Nanobody substitutions against Campylobacter pseudaminic acid cytidylyltransferase

The target is pseudaminic acid cytidylyltransferase from Campylobacter: MRSICVIPARGGSKRIPHKNIVDFFGKPLISYAIQTAKKAEIFDEIIVSTDDEDIANISIKYGANVPNLRPKELSDDFTSSDEVEDFVVKEFIKQGQYFDISCQLYATAVLLKPQFLKLGYKALLNDKNLQYSLGVCEFPSTIFRSFELIDDKCKMFYPNHYLTRSQDLPKAYFDAGQFCFRRLNIPREINVFDKCTKAIILPRELVCDIDTMQDLEFAKKLYAISIKDKND

The starting nanobody, numbered sequentially along its chain, is: QVQLVESGGGVVQPGRSLRLSCAASGFPFIYSDMGWYRQAPGKQRELVASIEFIDGKTNYADSVKGRFTISRDNSKNTMYLQMNSLKPEDTAVYYCAKIFSLPGKKEYYWGQGTQVTVSS

In silico complex, binder last:
Amino acid sequence: MRSICVIPARGGSKRIPHKNIVDFFGKPLISYAIQTAKKAEIFDEIIVSTDDEDIANISIKYGANVPNLRPKELSDDFTSSDEVEDFVVKEFIKQGQYFDISCQLYATAVLLKPQFLKLGYKALLNDKNLQYSLGVCEFPSTIFRSFELIDDKCKMFYPNHYLTRSQDLPKAYFDAGQFCFRRLNIPREINVFDKCTKAIILPRELVCDIDTMQDLEFAKKLYAISIKDKND
Amino acid sequence: QVQLVESGGGVVQPGRSLRLSCAASGFPFIYSDMGWYRQAPGKQRELVASIEFIDGKTNYADSVKGRFTISRDNSKNTMYLQMNSLKPEDTAVYYCAKIFSLPGKKEYYWGQGTQVTVSS
């Protein structure tokens, strides 16, 4: 069983300039995802896919492989992580190298622990009918009594649940924005949020999807607490 | 845009010291490998000293070991070369370099250079 980790990391982030290499407790942000992937000891290749020379050099120094810089046409705001993954896998196939399982790993996954990558990988090894395993997190409250705001006025998504107790409603989960494993060499199932996918439930304190400066500051607080708990 | 500005060169007698500085901007200095190179007239540019970002590991040419010390100050985005016990054979143009290794190649960004002349 051959496995590949793909970490998409373009250079052109607008909300946090050079997000993927911003300093995070003395190391560049992406180094944490790279090191977690290495510590999981499940990947035959750990690839950072980037259009940026500095991200490439830094990623190599932290032990990832960067075979080529990503073409500019695959580096704009609208290029999906699936398109990046497909490009990376295809480049290996052109060189006669094949993989059975891929993992898309977020460059911002600074809180992720190697054991959850191991669980995601084992899920596909243990059940040949699964196409995906996905890092997920539980919503802190029921989505079935949630509502949108229209001119600051509430409108329930599910009005029939207004009187339903939260404990009588099913728990809901969201894509944690950390990782997704995929079985290769079969047609891609478009809907990942379905029975072809096994959920790997992540503790809430290990999940932070870093997109804004506010997210980055929150991630720093969670990380600082995690270091203190280890040392105590 | 990478900018590297060397300073501290000059004319000095043998046995004296000079300190070169390289002010850097336009790139993530704290996560970049840096080096000093030199080129004497009619010779190829050669490594003098380098410093890696990841561990702070330094490398020196044999001809300067024990006499030269490379250092960096990440808070000022500045690299230094302390050159002690200077000899006439140290006479050269000294270049600050940003060094990075990509697959199958090394690439460099160079400053304009600063002249060091050691003569009596």
């Amino acid at each position: 069983m051959r496995s590949i980790c793909v970490i998409p990391a373009r250079g052109g982030s607008k909300r946090i300039p050079h997000k993927n290499i911003v300093d995070f407790f003395g190391k560049p942000l992406i180094s944490y995802a790279i090191q977690t992937a290495k510590k999981a000891e499940i990947f035959d290749e750990i690839i950072v896919s980037t259009d940026d020379e500095d991200i490439a050099n830094i990623s190599i120094k932290y032990g990832a492989n960067v075979p080529n810089l990503r073409p500019k046409e695959l580096s704009d705001d609208f290029t999906s992580s699936d398109e990046v993954e497909d490009f990376v896998v295809k480049e290996f196939i052109k060189q006669g190298q094949y993989f059975d399982i891929s993992c898309q790993l977020y460059a911002t996954a600074v809180l992720l622990k190697p054991q959850f990558l191991k669980l995601g990988y084992k899920a596909l090894l243990n059940d040949k009918n699964l196409q995906y395993s996905l890092g997920v997190c539980e919503f802190p409250s029921t989505i079935f009594r949630s509502f949108e705001l229209i001119d600051d006025k509430c409108k329930m998504f599910y009005p029939n649940h207004y009187l339903t107790r939260s404990q009588d409603l099913p728990k809901a989960y969201f894509d944690a924005g950390q990782f997704c494993f995929r079985r290769l060499n079969i047609p891609r199932e478009i809907n990942v949020f379905d029975k072809c996918t096994k959920a790997i439930i992540l503790p809430r304190e290990l999940v932070c999807d870093i997109d804004t400066m506010q997210d980055l500051e929150f991630a720093k607080k969670l990380y600082a607490i995690s270091i203190k708990d280890k040392n105590d | 845009q990478v900018q590297l500005v060397e300073s501290g060169g000059g004319v000095v007698q043998p046995g004296r010291s000079l300190r070169l500085s390289c002010a850097a901007s336009g790139f993530p200095f704290i996560y970049s490998d840096m080096g000093w190179y030199r080129q004497a007239p009619g010779k190829q540019r050669e490594l003098v000293a380098s410093i890696e970002f990841i561990d702070g590991k330094t490398n020196y040419a044999d001809s300067v070991k024990g006499r030269f010390t490379i250092s960096r100050d990440n808070s000022k985005n500045t690299m230094y070369l302390q050159m002690n016990s200077l000899k006439p054979e140290d006479t050269a143009v000294y270049y600050c370099a940003k060094i990075f290794s990509l697959p199958g190649k090394k690439e460099y960004y160079w400053g304009q250079g600063t002249q060091v002349t050691v003569s009596s």

All structures and binding effects described here are computed predictions, not measurements.

Q: The binder's K98, in CDR3, forms a salt bridge with target D54. What does K98F do?

A: It is predicted to diminish binding greatly, and the mutant cannot be placed reliably on the target. Phenylalanine has no charge to offer D54, which probably explains the loss. The starting design remains the incumbent, the best so far.

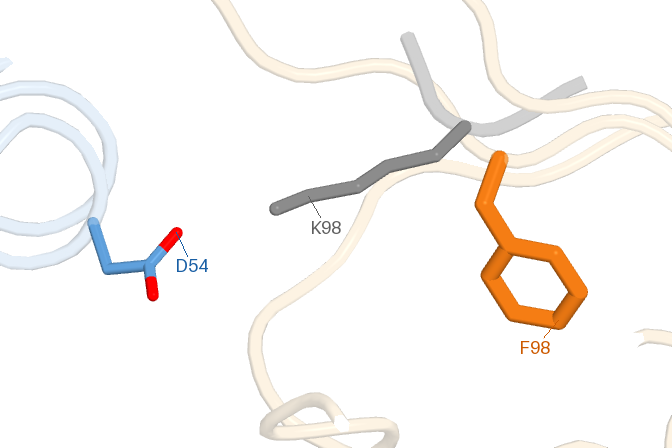
K98F is shown beside target D54, with the old side chain gray, the new one orange and the target blue. Dashes in these pictures mark polar contacts in a single prediction; the text goes by what most predictions agree on, which may be fewer bonds.

Q: In CDR1, Y31 hydrogen-bonds to target D23 and rests against D23, K27, P28 and I58. How does Y31G fare?

A: The mutant is predicted to bind worse, with no dependable binding orientation. Glycine likely leaves this patch uncovered and may loosen the loop.

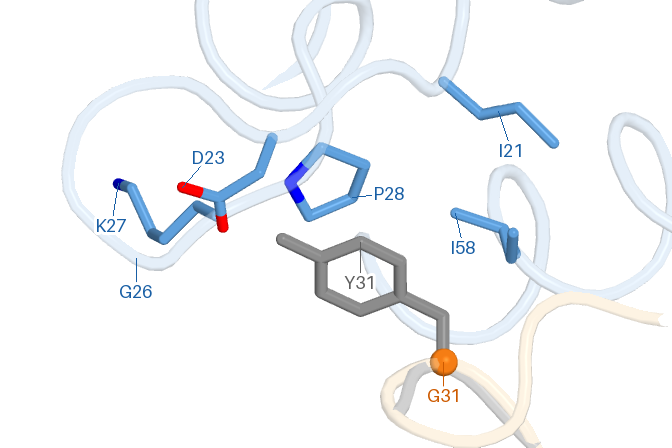
Y31G is overlaid on the earlier design's pose, near target D23, K27, P28 and I58.

Q: What if Y31N puts a small amide on that patch beside target D23?

A: The calculation strongly disfavors it and leaves the complex uncertain. Asparagine can form hydrogen bonds, but that ability apparently cannot replace the ring's packing.

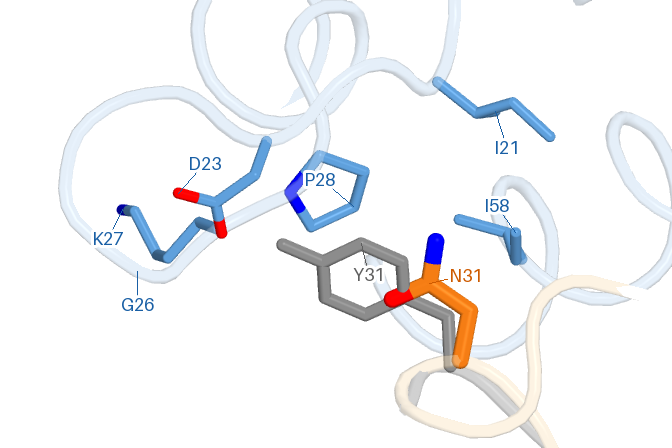
Y31N is overlaid on the earlier design's pose, near target D23, K27, P28 and I58.

Q: I54, in CDR2, lies against K61 and Y62 on a target helix. What follows from I54W?

A: The substitution is computed to be unfavorable. No trustworthy arrangement emerges to explain why, though tryptophan may be too bulky here.

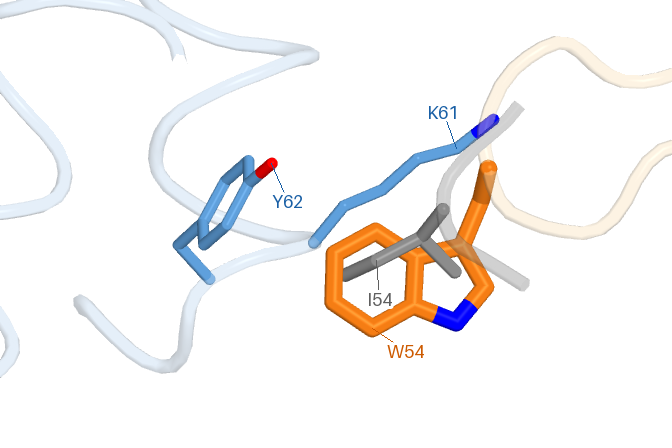
I54W is shown with target K61 and Y62.

Q: Y31F removes the binder hydroxyl from the ring that lies against target D23, K27, P28 and I58. What happens?

A: Predicted binding rises sharply, and this mutant becomes the incumbent. F31 gives up the hydrogen bond to D23 but keeps the packing and adds target G26. Binder I30 now touches D23, and a like-charge approach between binder E107 and target E53 disappears. The patch seems to suit a plain aromatic ring, perhaps because burying a hydroxyl costs more than its hydrogen bond returns.

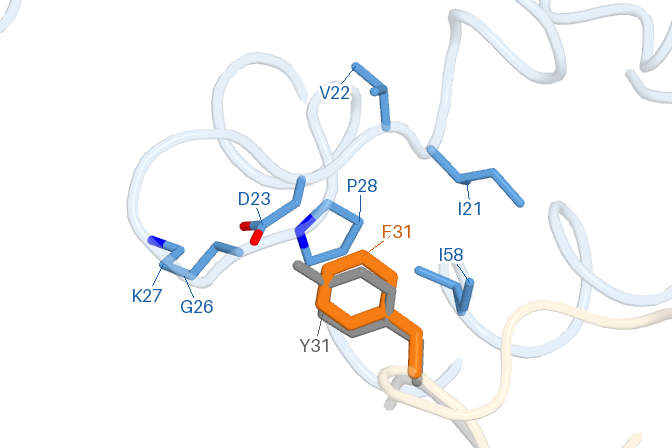
Y31F is shown among target D23, G26, K27, P28 and I58.

Q: Y109, in CDR3, hydrogen-bonds to target E53. What is the effect of Y109R?

A: Predicted binding is about the same, so the incumbent keeps Y109. Arginine makes a salt bridge with E53, apparently trading one polar contact for another of similar worth.

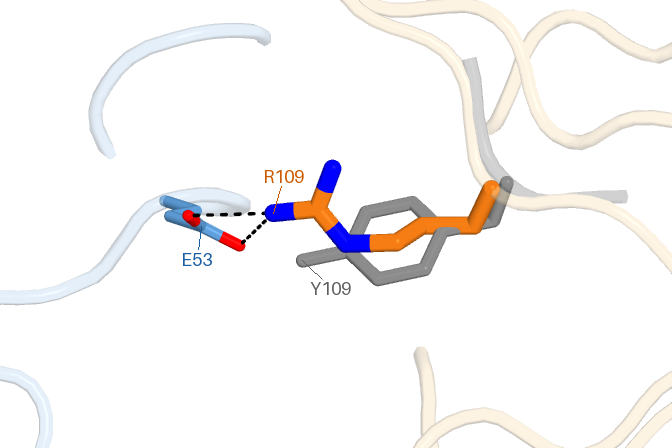
Y109R is shown beside target E53.

Q: The binder's own P28, in CDR1, sits against target I21 and D54. How does P28R compare?

A: The mutant is predicted to bind much worse, and its placement is unreliable. Although arginine could in principle pair with D54, proline's compact shape and rigid backbone may matter more.

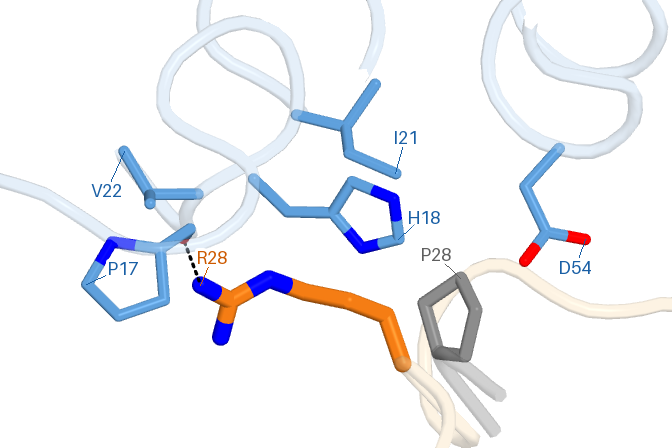
Binder P28R is shown near target H18, I21 and D54.

Q: Binder I54 contacts target K61 and Y62. What does I54Y do there?

A: The modelled interface deteriorates severely. Y54 touches only Y62, and binder E52 loses a salt bridge with K61. Binder F53 gains contact with target I58, but binder E107 again nears target E53. Together with I54W, this suggests that large aromatics fit poorly here.

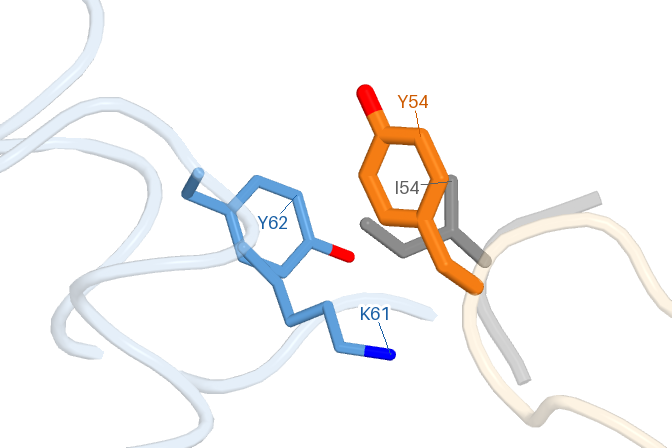
I54Y is shown with target K61 and Y62.

Q: D33, in CDR1, forms a salt bridge with target K61. What comes of reversing its charge with D33K?

A: It is predicted to diminish binding. K33 finds no lasting partner, and binder F53 loses contact with target Y62. The likely cause is replacing an attraction to K61 with a like charge.

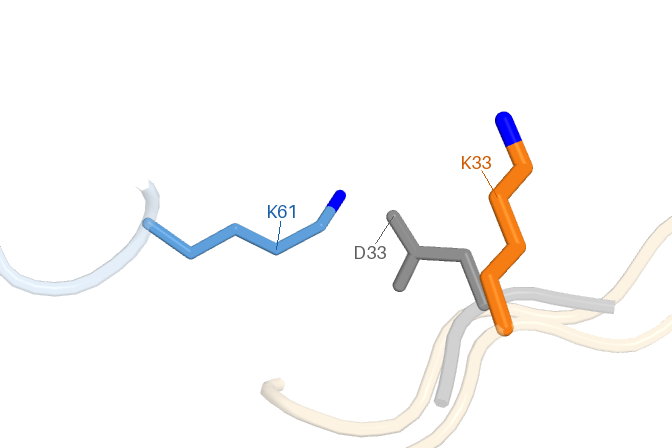
D33K is shown beside target K61.

Q: E52, in CDR2, also pairs with target K61. How does shortening it through E52D turn out?

A: The calculation favors it, and D52 joins F31 in the incumbent. The salt bridge persists, so the contacts alone do not explain the gain. A shorter acid may lose less freedom on pairing.

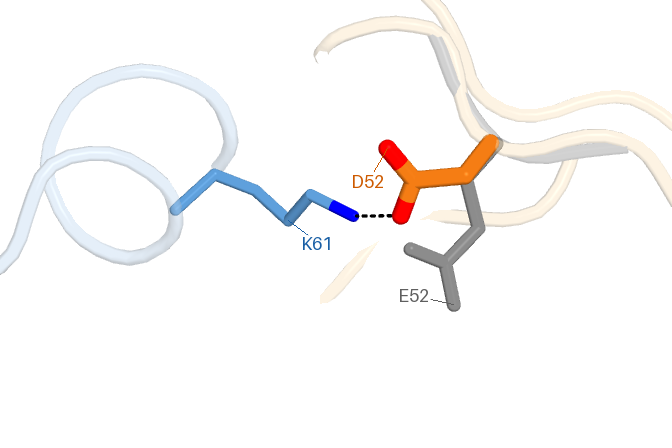
E52D is shown beside target K61.

Q: Y109K puts lysine in place of the binder tyrosine that hydrogen-bonds to target E53. What results?

A: Computed binding is essentially unchanged, and the incumbent stands. K109 makes no persistent target contact, which suggests that this position contributes little.

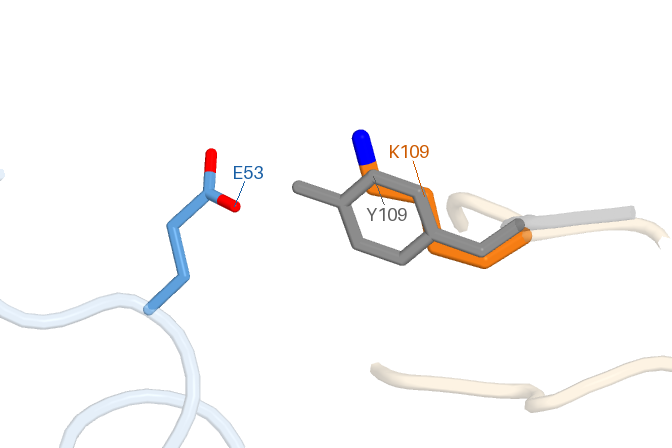
Y109K is shown beside target E53.

Q: Binder F31 covers target D23, G26, K27, P28 and I58. With D52 present, what does F31Y do?

A: It is computed to be highly unfavorable. Tyrosine hydrogen-bonds to D23 and the K27 backbone, but no longer packs against D23 or G26. Those bonds apparently fail to repay the lost packing and the cost of stripping water from the hydroxyl.

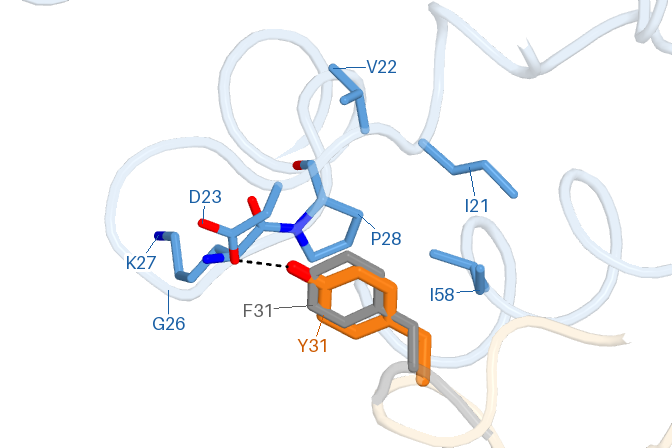
F31Y is shown among target D23, G26, K27, P28 and I58.

Q: F100, in CDR3, leans on E53 and N57 of the target helix. How does F100L fare?

A: The modelled interface improves, and L100 is carried forward. Leucine touches the same residues, while binder F53 gains contact with target I58. The smaller side chain may let the neighboring loops settle against the helix.

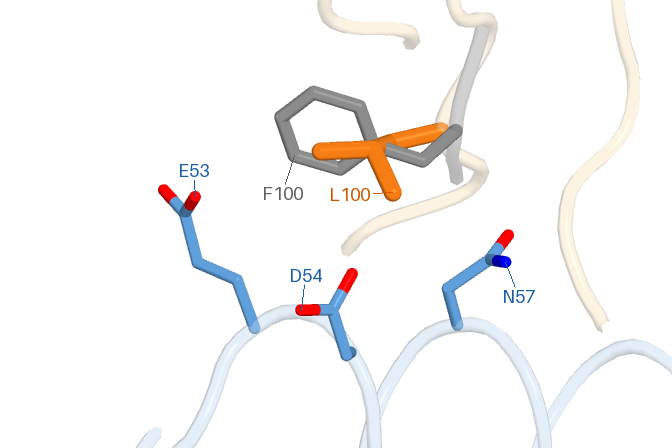
F100L is shown with target E53, D54 and N57.

Q: With L100 in place, binder F31 still covers target D23, G26, K27, P28 and I58. What does F31Y do in this background?

A: The mutant is predicted to bind worse. Y31 hydrogen-bonds to D23 and the K27 backbone and keeps most of the packing, but loses G26. Binder P28 gains target I21, while binder I30 leaves D23. Again the hydroxyl seems to disturb the fit.

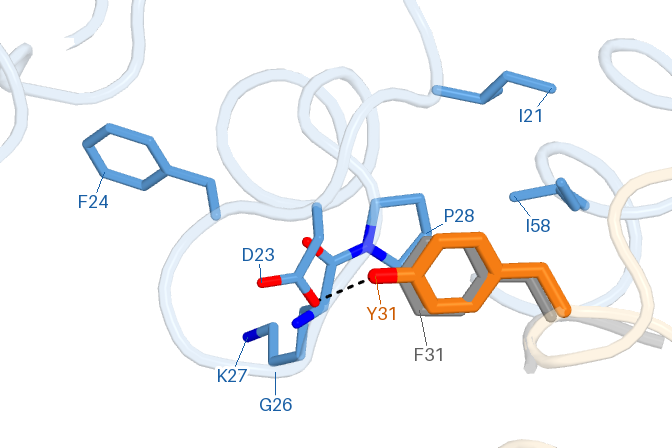
F31Y is shown among target D23, G26, K27, P28 and I58.

Q: F53, in CDR2, nestles against target I58, K61 and Y62. What is the effect of F53N?

A: It is predicted to diminish binding greatly. N53 merely grazes K61, and binder E107 approaches target E53, although binder P28 gains target I21. Asparagine is probably too small and polar to cover this helix face.

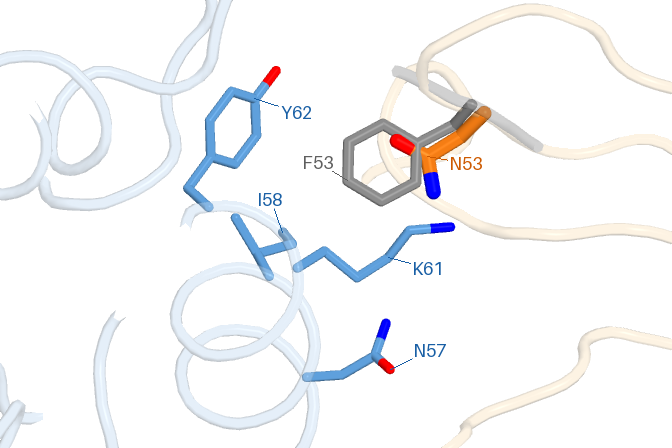
F53N is shown with target N57, I58, K61 and Y62.

Q: F31L puts a branched hydrocarbon where the binder's ring meets target D23, G26, K27, P28 and I58. How does it compare?

A: The calculation strongly disfavors it. L31 keeps target P28 and I58 and reaches I21, as does binder P28, but it loses D23, G26 and K27. Binder I30 also leaves D23, and binder E107 nears target E53. Hydrophobicity alone seems insufficient without a flat ring to span the target loop.

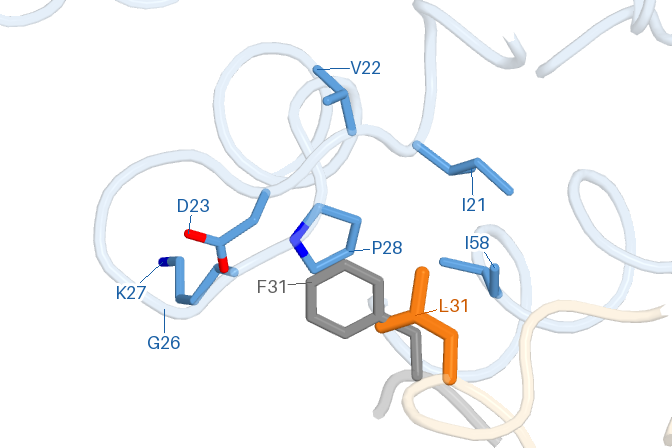
F31L is shown among target I21, D23, G26, K27, P28 and I58.

Q: Binder L100 touches target E53 and N57. What happens with its isomer, in L100I?

A: The modelled interface deteriorates, so L100 stays. I100 keeps the same partners and binder P28 gains target I21, but binder L102 loses E53, and binder P103 shifts from target V66 and P67 to I60. Branching nearer the backbone may reshape CDR3.

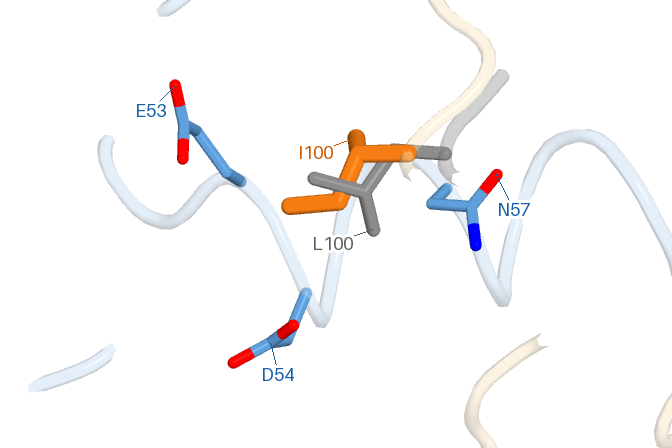
L100I is shown with target E53, D54 and N57.

The best design overall carries Y31F, E52D and F100L, has a confidently modelled interface, and is predicted to bind far better than the start: QVQLVESGGGVVQPGRSLRLSCAASGFPFIFSDMGWYRQAPGKQRELVASIDFIDGKTNYADSVKGRFTISRDNSKNTMYLQMNSLKPEDTAVYYCAKILSLPGKKEYYWGQGTQVTVSS

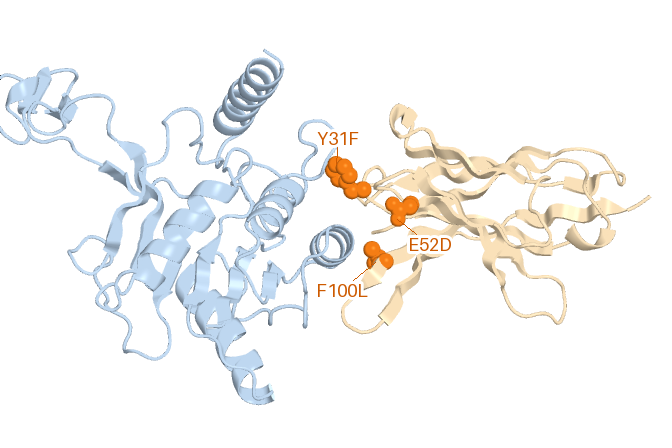
The final complex shows the target in pale blue and the binder in pale orange, with side chains that differ from the start as orange spheres.

Against this target, the predictions favor nonpolar packing flanked by complementary charges. Binder position 31 does best with phenylalanine, spanning the target loop from D23 to P28 and reaching I58. Along the target helix, the preferred binder residues are an aromatic F53, a compact I54 and leucine at 100. Acids at binder 33 and 52 pair with target K61, with aspartate preferred at 52, while binder K98 pairs with target D54. Binder P28 is worth keeping, whereas 109 tolerates tyrosine, arginine or lysine.

The predictions disfavor a hydroxyl or a missing ring at 31, a small polar residue at 53, large aromatics at 54, isoleucine or phenylalanine at 100, arginine at 28, and substitutions that break the charge pairs at 33 and 98.